# A minibinder for glycine cleavage system protein H

The target is glycine cleavage system protein H from an unclassified Hahella, or possibly one domain of it. Its binding site lies mostly on strands, where L20, F23, I25, V79 and I100 form a hydrophobic surface, bordered by loops carrying S22, Y47, G94, D95 and W97 and by a helix carrying E106.

Target sequence: MSGTLSTLKYYSCHEWVRILASFAIVGVTEFVSGLKGAIKLSCDVDYNKVYVTGEQIGTLETQSGEALPFYIPVSGYIVAVNNHPSIDAGNPYGDGWLLIVKILEESDIAKLMTELEYDKTFRHTPMFAYA

Starting binder sequence: MSAVERIIELLKAYEFITPEEAEEMREALSSLDLSDIEEEISSISPSDPDKPKFRELLRKIMEMIAKALQ

This is the structural model for those sequences.
Amino acid sequence: MSGTLSTLKYYSCHEWVRILASFAIVGVTEFVSGLKGAIKLSCDVDYNKVYVTGEQIGTLETQSGEALPFYIPVSGYIVAVNNHPSIDAGNPYGDGWLLIVKILEESDIAKLMTELEYDKTFRHTPMFAYA
Amino acid sequence: MSAVERIIELLKAYEFITPEEAEEMREALSSLDLSDIEEEISSISPSDPDKPKFRELLRKIMEMIAKALQ
Repeated sequence: MSGTLSTLKYYSCHEWVRILASFAIVGVTEFVSGLKGAIKLSCDVDYNKVYVTGEQIGTLETQSGEALPFYIPVSGYIVAVNNHPSIDAGNPYGDGWLLIVKILEESDIAKLMTELEYDKTFRHTPMFAYA
Repeated sequence: MSAVERIIELLKAYEFITPEEAEEMREALSSLDLSDIEEEISSISPSDPDKPKFRELLRKIMEMIAKALQ
């Protein structure tokens, strides 16, 4: 069951996206959580607003004190924000989800990266290669 | 009626999914242990115009799905 619900897709800034029906479950990959420590999303979401792909939802606060921007990967309205993500090094994809979106533009799904495309981008983006 | 079919009815009634999307959602829900939220599911009317209880329930359901997909 778990392997048949969705194949992971990816978006800029090391975001993973899992598509289920009209919903997108979004978080950050172990590249962020494994290198930066625990992650907390600081945001003030308007649950009645339609967000557009690439719009900044808030900031991710790392244990090192860095603030990283967090962007909505697909256009839609926000269903949930995870106030207490468990983004430990070993489990960023389950309890580490940050955002759930009701997708309004299905064409945005086709623009998300596959795992292979994401891996190519990561291997050519050295900013996290040594940390 | 099963908890899974009740959730599907609510999702359709509140226009979160189309009938075509129901099959994928039913599959995702069928693997979950919904026993902890069965009373909450039963308490929500498909005719509630404000949807506040359903939005809270949806968050819990999507959390359970996200955990199951690990």

The 70-residue binder meets this site chiefly through helices 2 and 4 and the loop before helix 2. All structures and binding changes here are computed predictions for each variant, not measurements. Each candidate is made from, and compared with, the best design so far, which we call the template. Substitutions are always in the binder.

## Helix 4 and its neighbors

We begin with R59->D in helix 4, where the arginine rests against target A80. The calculation strongly disfavors it, and the candidate has no reliable placement on the target. Aspartate is much shorter and opposite in charge, so lost reach, altered electrostatics or both could be responsible.

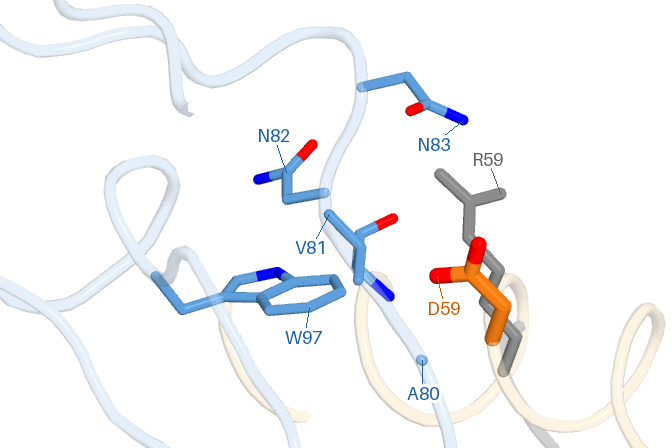
R59->D near target A80, V81 and W97, with the old side chain gray, the new one orange and target residues blue. Each close-up shows one of several predicted models, with close polar atoms joined by dashes; the discussion ignores those that don't recur across predictions.

The next candidate pairs A28->G, at a helix 2 alanine touching target L20, with K67->Q, at a helix 4 lysine lying against target D95. The calculation is essentially indifferent, and the template stays. G28 makes no lasting contact and Q67 only grazes target D95 and W97, while binder R55 gains a hydrogen bond to the backbone of target Y47. Neither original contact looks essential, though opposing effects could cancel.

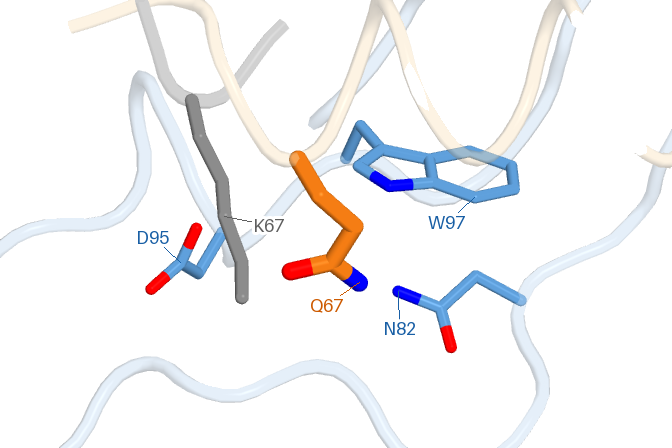
K67->Q beside target N82, D95 and W97.

L11->Y changes a helix 1 leucine that only brushes target F23. This is heavily disfavored, and no dependable binding arrangement emerges. So slight a contact hardly explains the result. Perhaps the large, polar ring disturbs the packing of the binder's own helices.

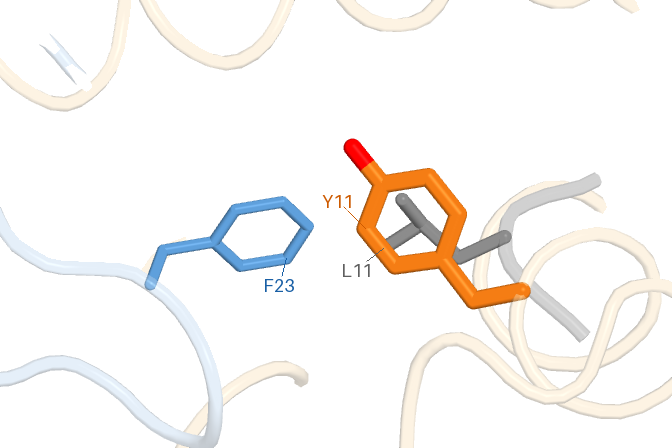
L11->Y near target F23.

A66->R replaces a small helix 4 residue nestled against target I25 and W97. The calculation comes down firmly against it. The arginine forms a salt bridge with target D95 and a hydrogen bond to the backbone of target G94, but leaves I25 and W97, and the binder shifts. Binder F16 loses its backbone hydrogen bond to target S22, and binder E24 comes off target L20. The new polar contacts apparently cannot make up for the displaced fit.

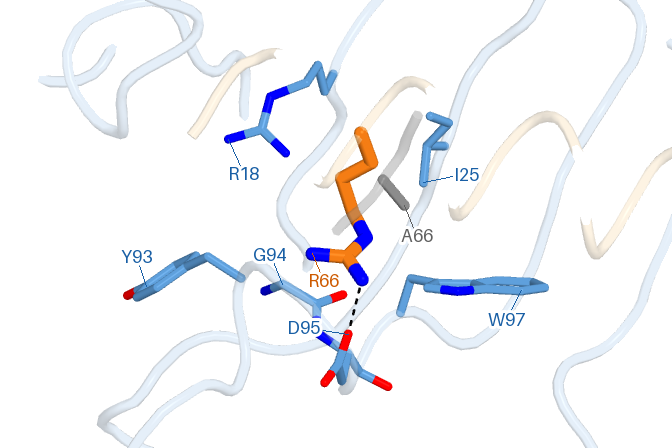
A66->R among target I25, G94, D95 and W97.

Two substitutions follow: E27->K, at a helix 2 glutamate hydrogen-bonded to target T4, and I65->Q, at a helix 4 isoleucine against target L20. The pair is strongly disfavored, leaving the binder without a credible position. Putting a polar amide against a leucine is a plausible cost, but its effect cannot be separated from that of the charge reversal.

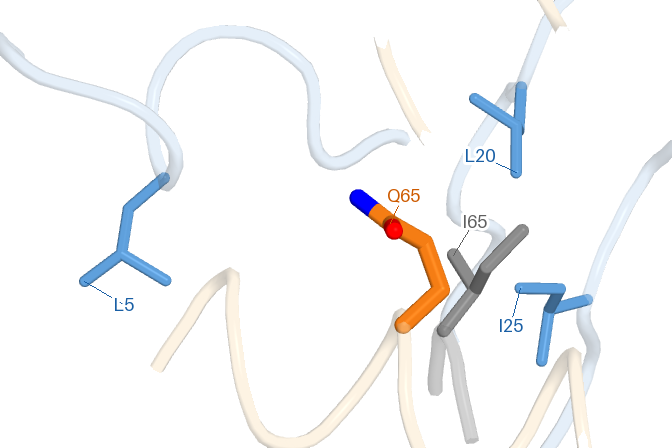
I65->Q near target L5, L20 and I25.

## Around target F23 and W97

F16->H and L58->A both alter residues that touch target F23. In the loop, binder F16 also contacts target Y77 and K102 and hydrogen-bonds through its backbone to target S22. In helix 4, binder L58 also meets target V79. The calculation disfavors the combination. H16 holds no consistent contact, and A58 scarcely reaches target V79 and I100. Thinner hydrophobic cover, the missing backbone bond, or both may account for it.

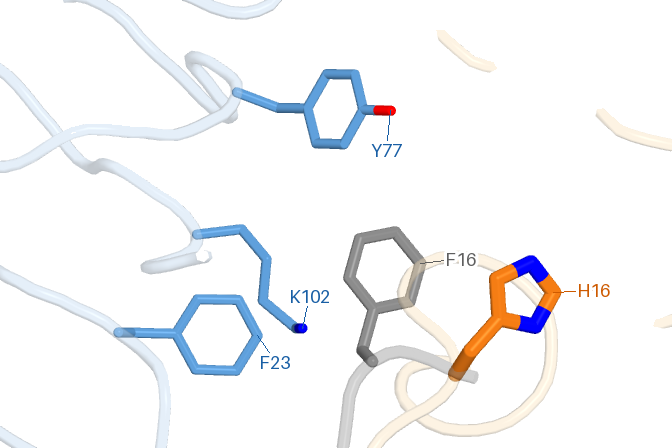
F16->H beside target F23, Y77 and K102.

Next come S31->A, at a helix 2 serine touching target M1, and E63->R, at a helix 4 glutamate against target W97. This candidate is favored and becomes the template, carrying both substitutions forward. A31 has no persistent target contact. R63 stays on W97 and adds a hydrogen bond to the backbone of target V81, while binder R55 gains hydrogen bonds to target N48 and the Y47 backbone. Arginine suits such a spot, since it can lie along an aromatic ring and donate to a carbonyl, although the gain belongs to the pair.

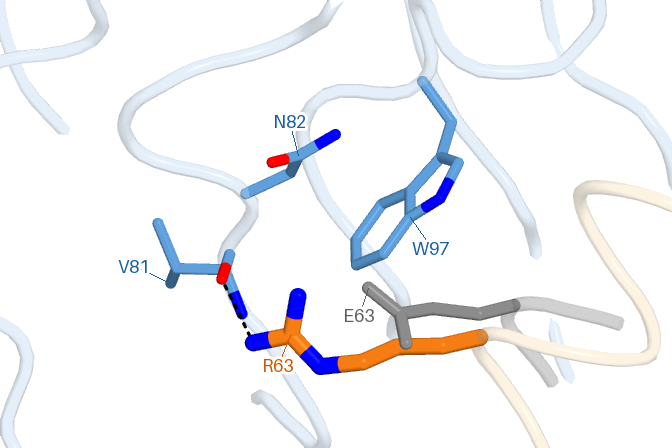
E63->R beside target V81, N82 and W97.

I17->H changes a loop residue that skims target S22 and F23, and it comes with L58->Y, at the leucine on target F23 and V79. Together they are sharply disfavored, with no trustworthy model of the complex. Tyrosine may crowd the hydrophobic surface, or histidine may unsettle the loop. This candidate alone cannot tell us which.

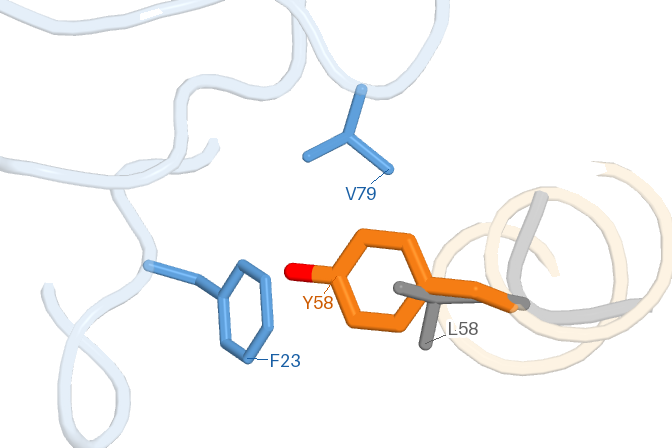
L58->Y near target F23 and V79, with the variant laid onto the earlier design's pose.

Toward the end of helix 4, A66->S alters the alanine on target I25 and W97, and L69->Y alters a leucine on target R18. The calculation disfavors this by a wide margin. S66 now touches target G94 instead, and Y69 reaches target L5 and S6. Across the interface, binder E24 loses both its contact with target L20 and its hydrogen bond to the backbone of target A21. Either substitution might change how the helices sit together on the target.

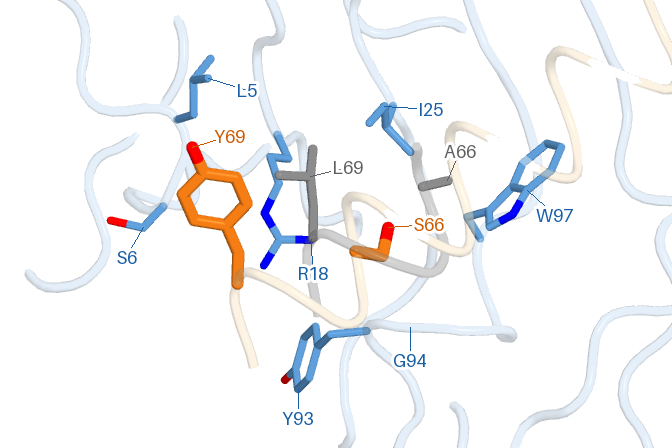
A66->S and L69->Y among target L5, S6, R18, I25, G94 and W97.

## The target's A21–S22 loop and I25–W97 patch

E21->Q acts on a helix 2 glutamate that lies against target A21 and S22, close to the like charge of target E106. It is favored by the calculation, and Q21 joins the template. Glutamine keeps both contacts, although binder R55 loses its hydrogen bond to target N48. The likely benefit is relief of charge repulsion by a side chain of nearly the same shape.

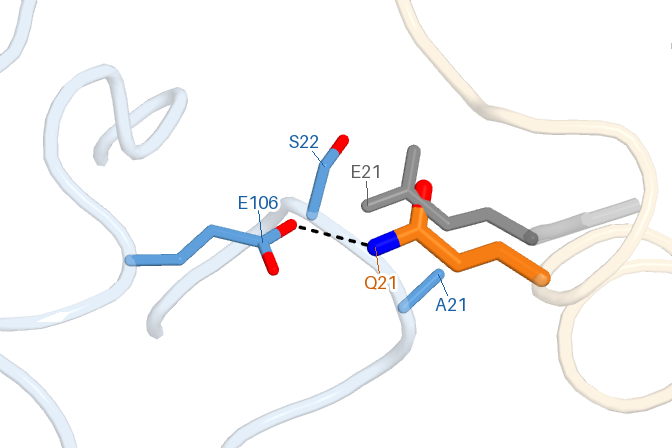
E21->Q beside target A21, S22 and E106.

A66->L returns to the alanine facing target I25 and W97. The result is strongly disfavored. Leucine touches the same two residues, so the contacts alone do not explain it. With arginine also faring poorly here, the simplest inference is that there is little room, even for a hydrophobic side chain.

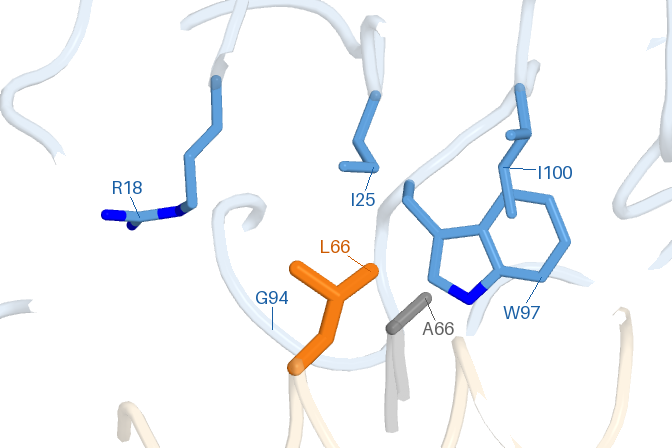
A66->L among target I25, G94, W97 and I100.

That same A66->L, at the I25 and W97 contact, is now combined with E27->D, at a glutamate with no regular target partner in this template. Again the calculation is heavily against it. D27 grazes target T4, L66 adds a contact with target G94, and binder R59 loses its hold on target Y47 and the V79 backbone. Since the leucine is so costly alone, it is probably enough to explain the result.

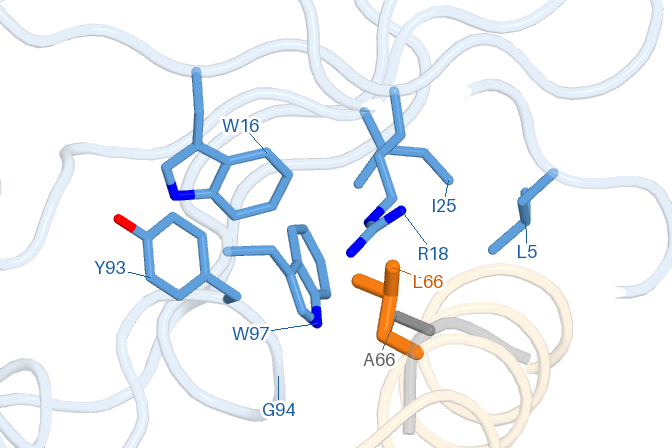
A66->L near target I25, G94 and W97, with the old binder laid onto the new pose.

In helix 2, Q21->S shortens the residue on target A21 and S22. Its companion, E24->V, replaces a glutamate that lies on target L20 and hydrogen-bonds to the backbone of target A21. The candidate is disfavored. S21 keeps only the A21 contact, V24 touches L20 and A21 without the hydrogen bond, and binder M25 slips off L20. Longer polar side chains may fit this edge better, though we cannot apportion the loss.

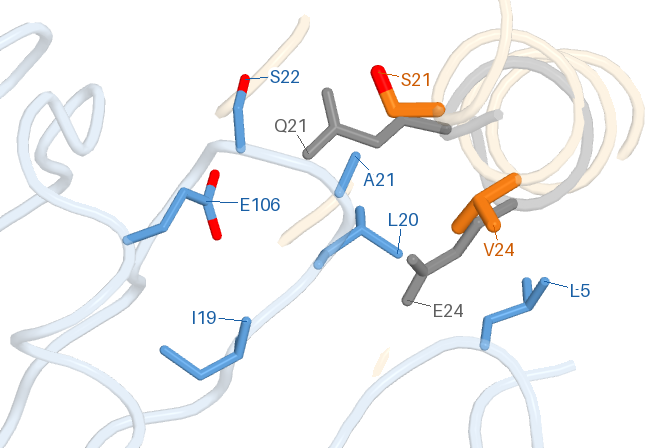
Q21->S and E24->V beside target L20, A21, S22 and E106.

## The hydrophobic center and its rim

L58->Y now appears alone, replacing the leucine that in this template rests on target F23. The calculation strongly disfavors it and finds no convincing placement. The tyrosine is therefore damaging without I17->H. Since the candidate with alanine here also lost ground, a medium-sized aliphatic side chain seems the best fit.

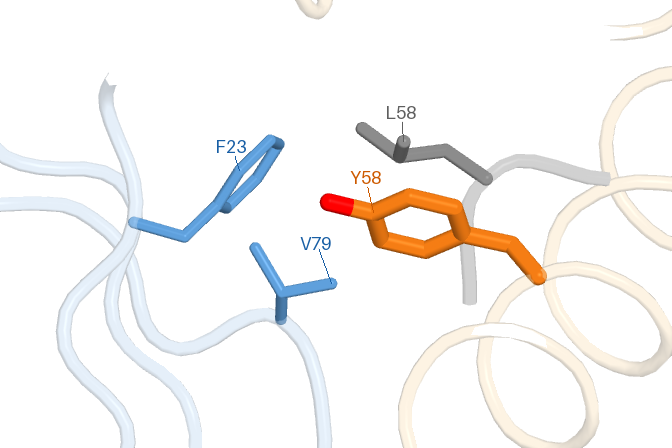
L58->Y near target F23 and V79.

L11->M changes the leucine that brushes target F23, while F16->A removes the ring lying on target Y77 and K102, at the residue whose backbone bonds to target S22. The pair is favored, and both enter the template. M11 makes no sustained target contact, and A16 gives up the ring's packing but keeps the hydrogen bond. No new contact explains the gain. The ring is evidently dispensable in this setting, and the backbone bond, absent with histidine, may matter more. Flexible methionine may also fit within the binder where tyrosine could not.

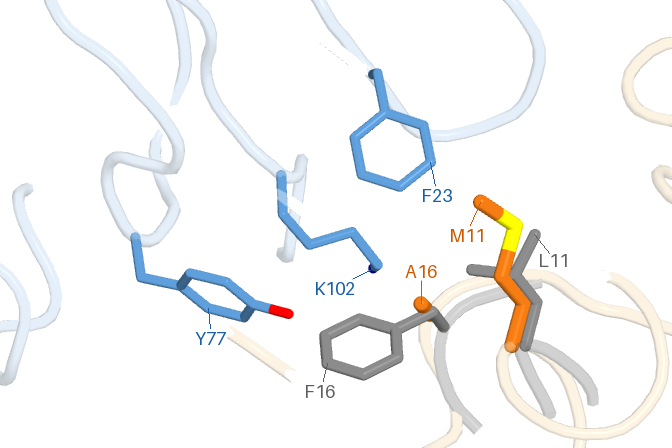
F16->A and L11->M near target F23, Y77 and K102.

Q21->L alters the glutamine on target A21 and S22, and R63->W alters the arginine that lies on target A80 and W97 and bonds to the V81 backbone. This combination is strongly disfavored. L21 keeps the same neighbors, and W63 touches target V81, N82 and W97 but makes no hydrogen bond. Losing that bond, or placing hydrophobic groups at these polar edges, could explain it, but neither substitution is tested alone.

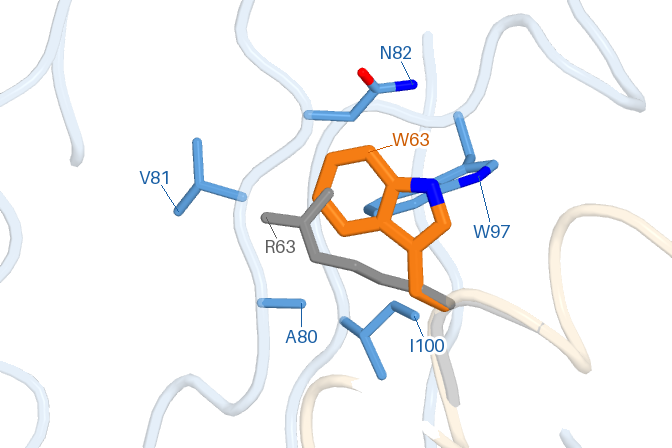
R63->W among target A80, V81, N82 and W97.

## What the target wants

The best design carries L11->M, F16->A, E21->Q, S31->A and E63->R. The calculation favors it greatly over the start, and its predicted interface is confident.

Final binder sequence: MSAVERIIELMKAYEAITPEQAEEMREALSALDLSDIEEEISSISPSDPDKPKFRELLRKIMRMIAKALQ

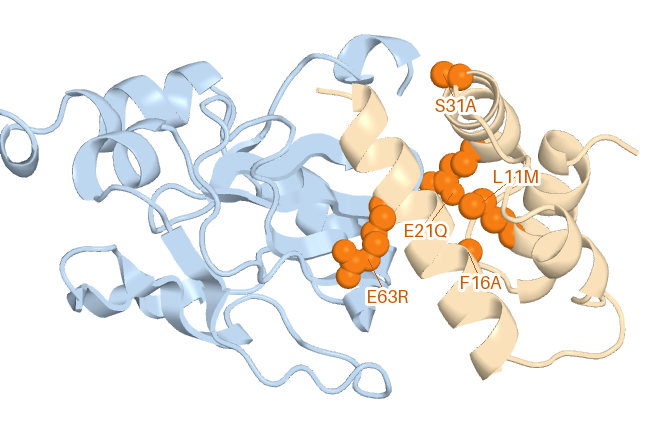
The final complex, with the target pale blue, the binder pale orange and side chains that differ from the start shown as orange spheres.

The predictions favor a closely fitted hydrophobic center. Binder M25, L58, M62 and I65 cover target L20, F23, V79 and I100, although M25 and M62 were never varied. Position 58 appears to need a leucine-sized side chain, and position 66, against target I25 and W97, does best as alanine.

Around that center, they favor polar groups that reach the target's backbone: binder R55 to Y47, R59 to V79, R63 to V81 and E24 to A21. Position 21 does best as neutral glutamine near target E106. Position 16 can be small, with its backbone still bonded to target S22.

The changes to avoid, on these predictions, are tyrosine at binder positions 11 and 58, aspartate at 59, and bulk at 66, even when that bulk offers a salt bridge.